Interviewer: The target is the bacterial ribosome association toxin RatA.

Target sequence: MRFTITDELPHPLDLVFSTHRDKLEELVEYLPNVESAKTVKREEDGPVVRLENHWVGATSDVPGVVRPWIKAEMLSWIDYAEWDASTHTCRWRLELGVLPGAITAKGETKFREEDGETIADMVGEFVVHPERLPGVPTFVAKKAAPALEKFIVGLISPNLRKSNAAVVEYIDDNL

Starting binder sequence: EEEEEEEEEEELEEILKLLERLIKIAKPLQRFFKEHGSYSSDVVDDVEELIDTFEDLYDEVKRLL

This is the structural model for those sequences.
Amino acid sequence: MRFTITDELPHPLDLVFSTHRDKLEELVEYLPNVESAKTVKREEDGPVVRLENHWVGATSDVPGVVRPWIKAEMLSWIDYAEWDASTHTCRWRLELGVLPGAITAKGETKFREEDGETIADMVGEFVVHPERLPGVPTFVAKKAAPALEKFIVGLISPNLRKSNAAVVEYIDDNL
Amino acid sequence: EEEEEEEEEEELEEILKLLERLIKIAKPLQRFFKEHGSYSSDVVDDVEELIDTFEDLYDEVKRLL
């Protein structure tokens, strides 16, 4: 399932871009659904910065009736992000703790400037691979895959918008 | 022949157990999203579609037994 998100951030392009790239751990304070986020690897190659970010979602939002079925790793994910300052583009890929290996989650965010403000254009894709769902017969998985993809996108899309809002709030408070 | 038929029935029964567990998780999860309005109504509808899918598959598999 492909999706698009466009947001306006009332700050200069380079400031928005570098804040997204470099201030992940500081941004967590502005992300109520996130328990922690940490950059565990940073590689620089000219204008390109490659990050490995480890995220843990807040457990307080997990329903009590579902909690016995939730393992700790299902609340976590890894973000592999490639930030290219020469094009103001981030290419990203997620490894989800829920259904590991069975979901392709990737996308691209392009940042551009209009009238002294920043426009963030994200295009993403979440695909459930029914043949990779562990412990689930393929015919069940194929039948459920469209609904599961919609559900995952519906859960994640608001959090992606919150990331842009967190950047705005961080800049307002600290820069 | 009888051994193959018994193995097929065991596989179908395990599928029914899986579908029952999925439905048992999905219904309380949907109720949670309805009651905690931080999620869009689209998420509630998406969980309903999953529940319907699992219930339909349950009925189909049960007819094979």

Designer: All structures and binding effects here are computed predictions, not measurements.

Interviewer: With Val47 to Tyr and Glu49 to Asp, would the binder hold the target more firmly?

Designer: No, less firmly, by prediction. Both sit in the binder's second helix. Neither the start nor this variant has a reliable placement on the target, so contacts can't explain it. The start remains the running best.

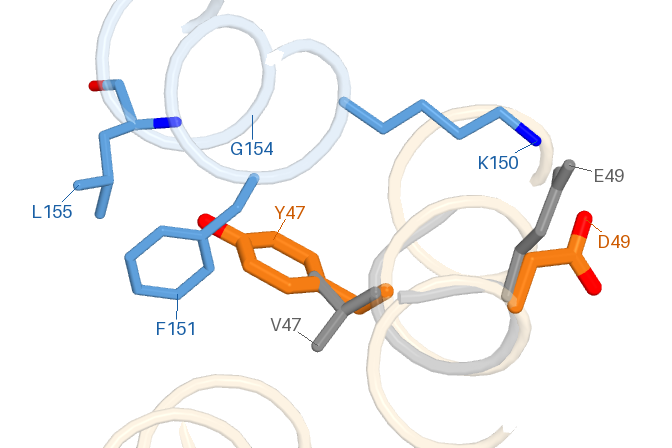
Val47 to Tyr and Glu49 to Asp near target Lys150, Phe151 and Leu155, with the old binder overlaid on the new pose, old side chains gray, new ones orange and target residues blue. Only one of the repeated predictions is pictured each time, with dashes for its possible hydrogen bonds; the description keeps to bonds found in a majority of the models.

Interviewer: Does a variant with Phe32 to Tyr and Val47 to Leu bind more tightly?

Designer: Yes, it's predicted to, and a definite pose appears. Tyr32, in the first helix, rests against target Pro63, and Leu47 meets target Phe151. Aromatic rings suit proline, and leucine reaches farther than valine, but neither mutation can take sole credit. Both carry forward.

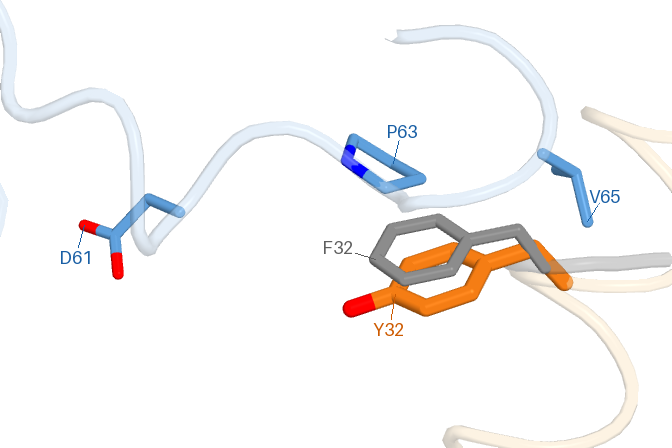
Phe32 to Tyr beside target Asp61, Pro63 and Val65.

Interviewer: Do Tyr32 to Val and Glu49 to Asn weaken the interaction?

Designer: Yes, greatly in the prediction, and the pose becomes uncertain. They remove the ring against target Pro63 and the charge that lets Glu49, lying against target Ala147, form a salt bridge with target Lys150. Either loss could matter.

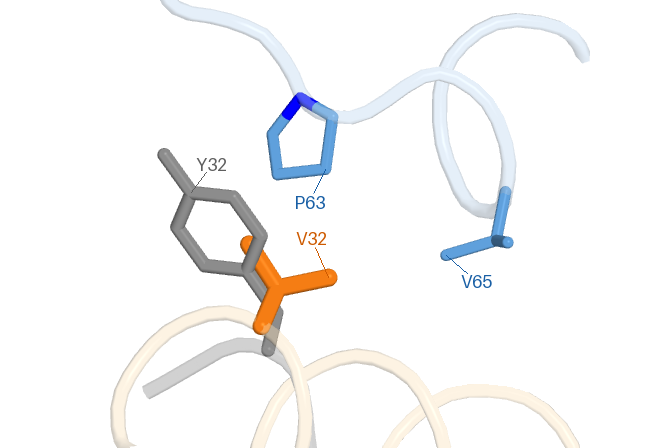
Tyr32 to Val beside target Pro63 and Val65.

Interviewer: Does Thr53 to Val weaken or strengthen binding?

Designer: It strengthens predicted binding and is kept. In the second helix, threonine touches target Lys143, while valine also reaches Ala144. Replacing a hydroxyl with a methyl probably suits the alanine and the lysine's hydrocarbon stem.

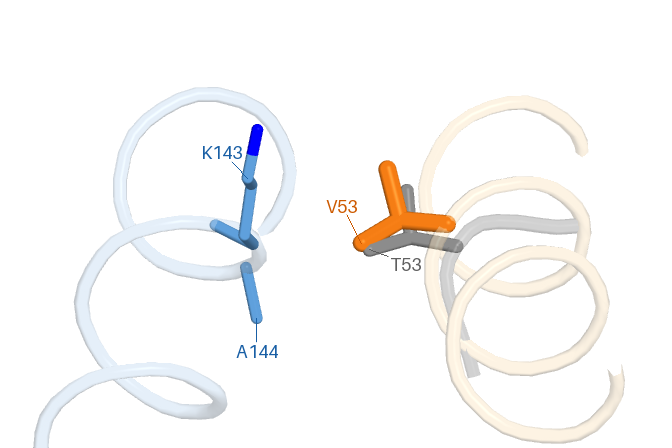
Thr53 to Val beside target Lys143 and Ala144.

Interviewer: Would Ile15 to Thr give a firmer hold?

Designer: Yes, the modelled hold is firmer, making this the running best. Both of these first-helix side chains contact target Pro137 and Phe139, and binder Phe54 loses its contact with target Ala144. The contacts don't explain the gain.

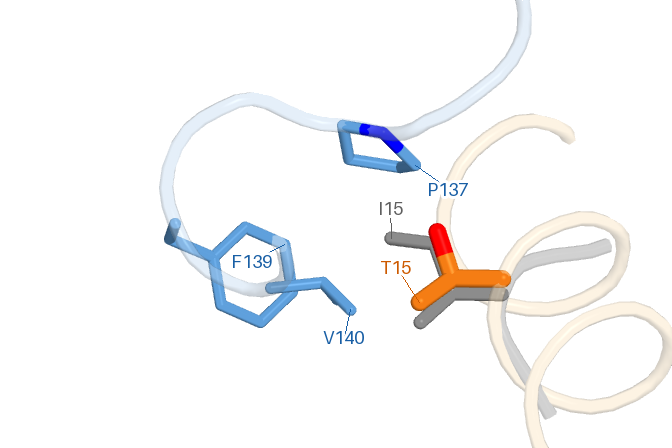
Ile15 to Thr beside target Pro137, Phe139 and Val140.

Interviewer: Does the Leu22 to Phe variant bind more tightly than the running best?

Designer: No, predicted binding is weaker. Neither side chain steadily touches the target, but the larger ring may shift the first helix. Binder Glu11, Thr15 and Ile25 gain contacts, while Thr15, Leu18 and Val43 lose target Phe139, Val136 and Gly154, respectively.

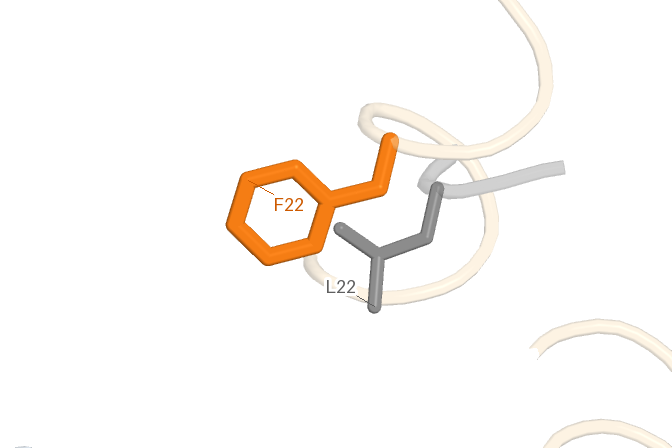
Leu22 to Phe, with no target residue close enough to draw.

Interviewer: Does Glu6 to Lys weaken the interaction?

Designer: No, the computed interaction is essentially unaffected. The charge reverses early in the first helix, where neither residue has a steady target partner. Glu6 stays.

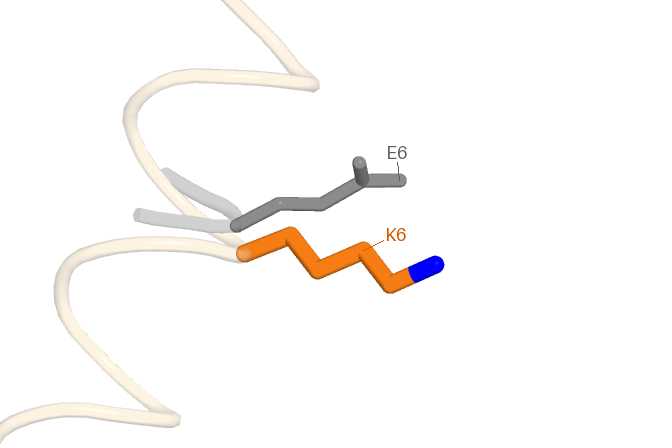
Glu6 to Lys, with no target residue within drawing range.

Interviewer: Do Leu18 to Ile and Tyr32 to Leu weaken or strengthen binding?

Designer: They weaken predicted binding sharply. In the first helix, position 18 switches from target Val136 to Pro137, while Leu32 still touches target Pro63. Binder Leu29 loses target Val66, and binder Phe54 regains target Ala144. Altered branching or the missing ring could be responsible.

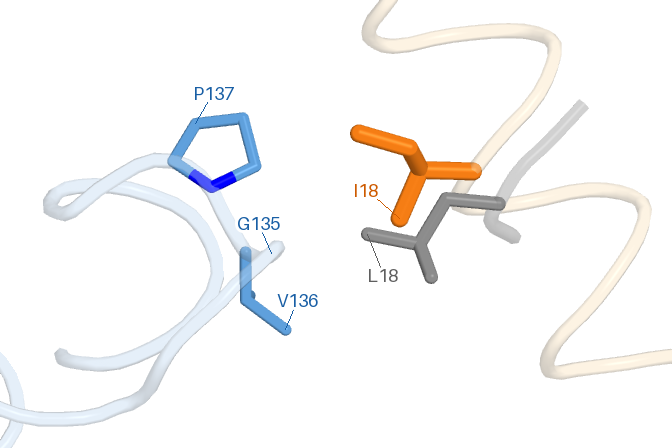
Leu18 to Ile beside target Gly135, Val136 and Pro137.

Interviewer: With Leu47 to Gln, would the binder hold more firmly?

Designer: No, far less firmly in the model, with no dependable pose. Leucine lies against target Phe151, and a polar amide is probably a poor partner for that nonpolar ring.

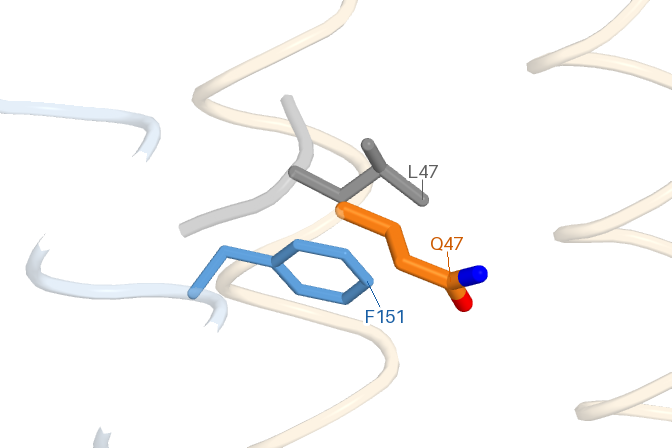
Leu47 to Gln beside target Phe151.

Interviewer: Does the Phe54 to Trp variant bind more tightly?

Designer: No, it's expected to bind more weakly. Either ring only grazes target Ala144 from the second helix, and binder Thr15 and Leu50 lose target Phe139 and Ala144, respectively. The added bulk may disturb the fit nearby.

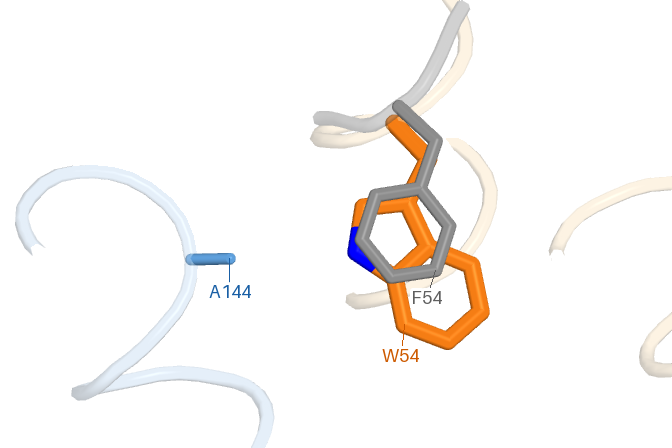
Phe54 to Trp beside target Ala144.

Interviewer: Does Leu50 to Gln weaken the interaction?

Designer: Yes, severely by prediction, leaving the placement uncertain. This second-helix leucine nestles among target Ala144, Ala147 and Leu148. Glutamine there would probably give up water without finding hydrogen-bond partners.

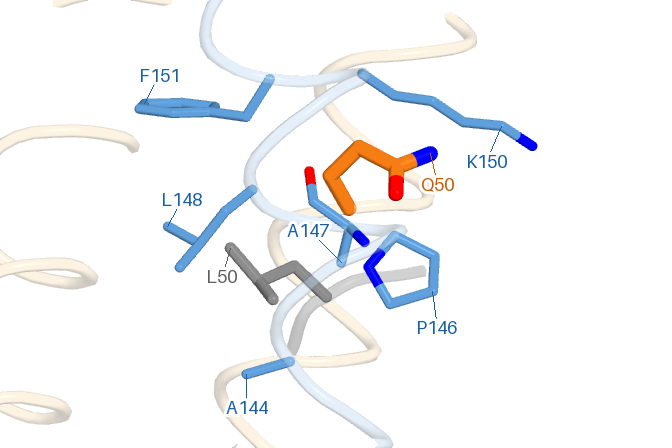
Leu50 to Gln near target Ala144, Ala147, Leu148 and Phe151.

Interviewer: Does Tyr32 to Pro weaken or strengthen binding?

Designer: It weakens modelled binding. The contact with target Pro63 goes, and binder Pro28, Glu49 and Leu50 lose target Val65, Ala147 and Ala144, respectively. Proline lacks tyrosine's reach and may also distort the helix.

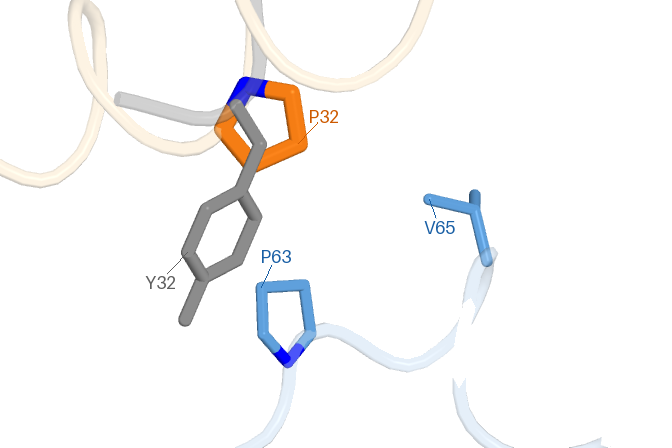
Tyr32 to Pro beside target Pro63 and Val65.

Interviewer: Would Leu19 to Phe make the hold firmer?

Designer: No, the predicted hold is much weaker. Both residues touch target Val140 from the first helix. Binder Glu11, Thr15 and Leu50 gain contacts, but Thr15, Leu18 and Tyr39 lose target Phe139, Val136 and Leu155, respectively. The ring may be too bulky to preserve the fit.

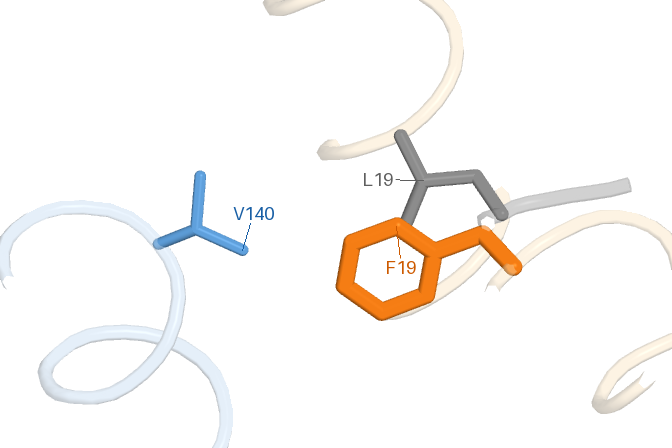
Leu19 to Phe beside target Val140.

Interviewer: Does a variant with Leu29 to Tyr and Phe33 to Asp bind more tightly?

Designer: No, computed binding is far weaker, with no trustworthy pose. From the first helix, Leu29 contacts target Pro63, Val65 and Val66, and Phe33 contacts target Pro63, Phe151 and Leu155. Extra bulk or a charge could each upset this nonpolar patch.

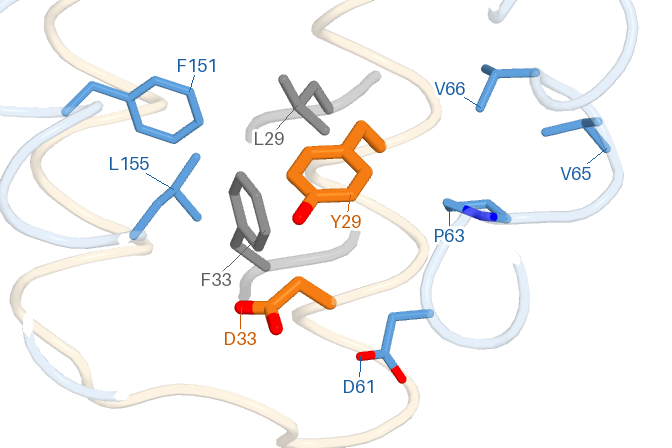
Leu29 to Tyr and Phe33 to Asp near target Pro63, Val65, Val66, Phe151 and Leu155.

Interviewer: Does Pro28 to Lys weaken the interaction?

Designer: No, it's essentially unaffected in the prediction. Lysine keeps this first-helix contact with target Val65, perhaps through its hydrocarbon stem, and binder Phe54 regains target Ala144. Pro28 stays.

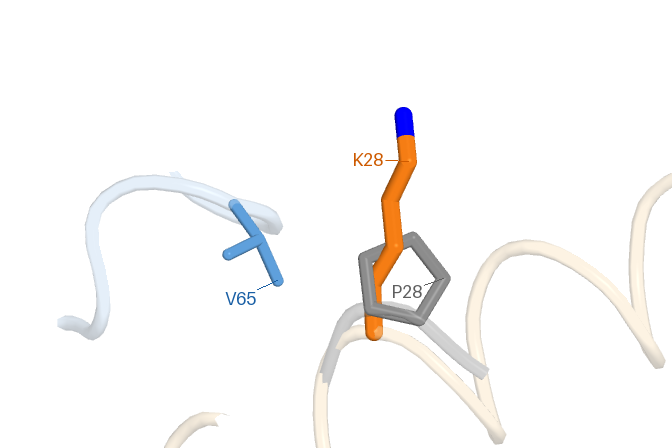
Pro28 to Lys beside target Val65.

Interviewer: Do Tyr32 to Met and Val53 to Gln weaken or strengthen binding?

Designer: They greatly weaken predicted binding, and the pose is unresolved. The ring at target Pro63 becomes a flexible chain, and the nonpolar partner of target Lys143 and Ala144 turns polar. Their effects can't be separated.

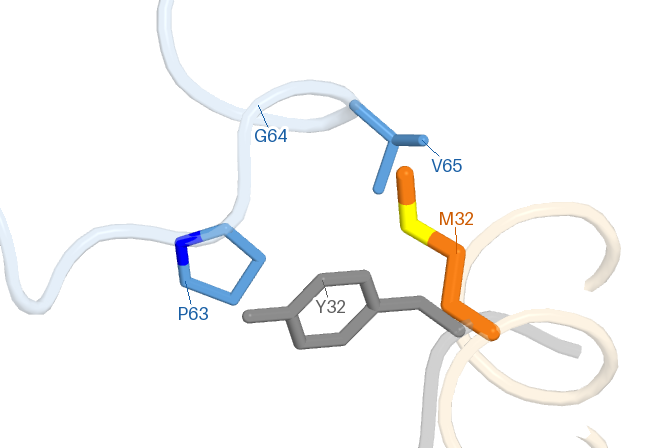
Tyr32 to Met near target Pro63, Gly64 and Val65, with the variant overlaid on the earlier design's pose.

Interviewer: With Arg31 to Asp, would the binder hold more firmly?

Designer: No, about as firmly as before, by prediction. Neither residue makes lasting target contact from this first-helix position, which may be why the reversed charge matters little. Arg31 stays.

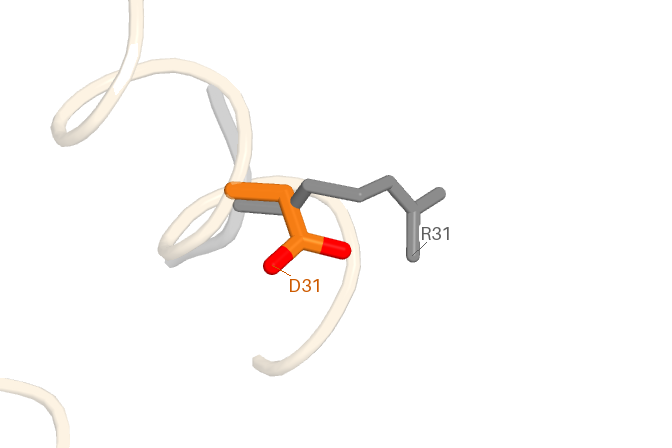
Arg31 to Asp, with no target residue near enough to show.

Interviewer: Does the Phe33 to Met variant bind more tightly?

Designer: Yes, it's predicted to, and it becomes the running best. Methionine keeps target Phe151 but gives up Pro63 and Leu155, while binder Glu49 and Leu50 lose target Ala147 and Ala144, respectively. A flexible nonpolar chain might fit more comfortably, but the contacts don't account for the improvement.

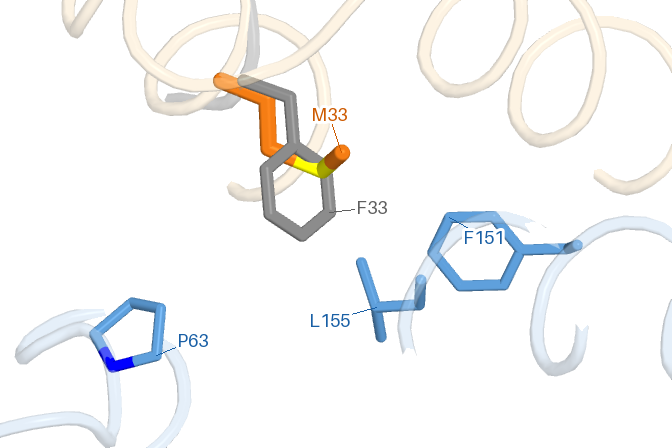
Phe33 to Met near target Pro63, Phe151 and Leu155.

Interviewer: Does Val44 to Ile weaken the interaction?

Designer: No, the modelled interaction is essentially unaffected. Neither side chain consistently reaches the target from this second-helix position. Val44 stays.

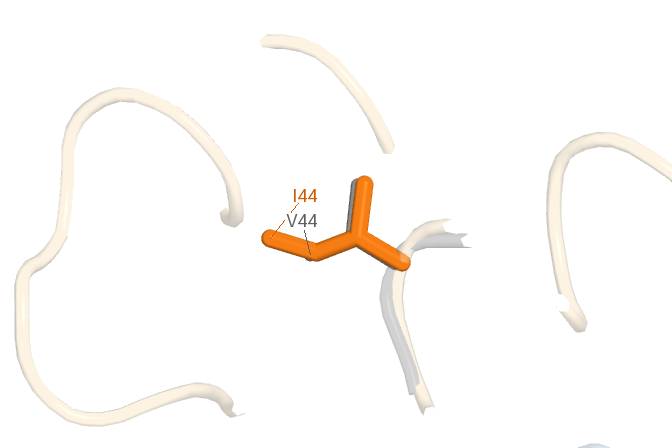
Val44 to Ile, with no target residue close enough to show.

Interviewer: Which design is best overall?

Designer: The one combining Ile15 to Thr, Phe32 to Tyr, Phe33 to Met, Val47 to Leu and Thr53 to Val. It's predicted to bind far better than the start, with a confidently modelled interface.

Final binder sequence: EEEEEEEEEEELEETLKLLERLIKIAKPLQRYMKEHGSYSSDVVDDLEELIDVFEDLYDEVKRLL

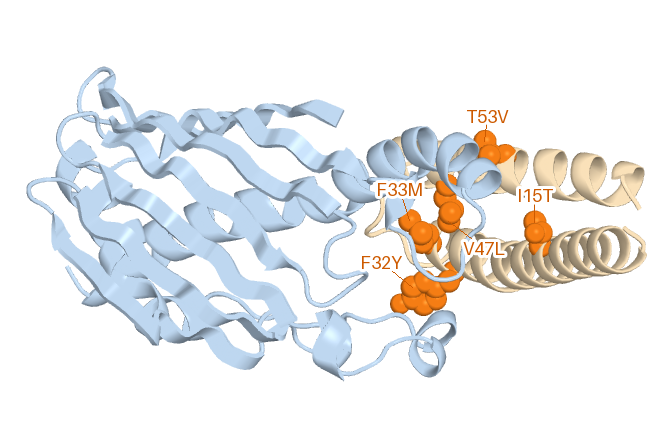
The final complex, with the target pale blue, the binder pale orange and side chains that differ from the start as orange spheres.

Interviewer: What does this target want from a binder?

Designer: The predictions favor a largely nonpolar face spanning both binder helices. In the second, Leu47 meets target Phe151, Leu50 meets target Ala147 and Leu148, and Val53 meets target Lys143 and Ala144. Those positions appear to need aliphatic side chains. Binder Val43, Leu57 and Val61 extend the face, and loop residue Tyr39 covers target Leu155. Acidic binder Asp46 and Glu49 pair with target Lys150, though neither is tested alone.

In the first helix, the predictions favor tyrosine at 32 against target Pro63, methionine at 33 against target Phe151, and threonine over isoleucine at 15, beside target Pro137 and Phe139. Binder Leu18, Ile25 and Leu29 add nonpolar contacts with target Val136, Trp69 and Val66, respectively.

They argue against glutamine at binder positions 47 and 50, proline at 32, and larger aromatic side chains at 19, 22 and 54. The mutations tried at 6, 28, 31 and 44 make little predicted difference.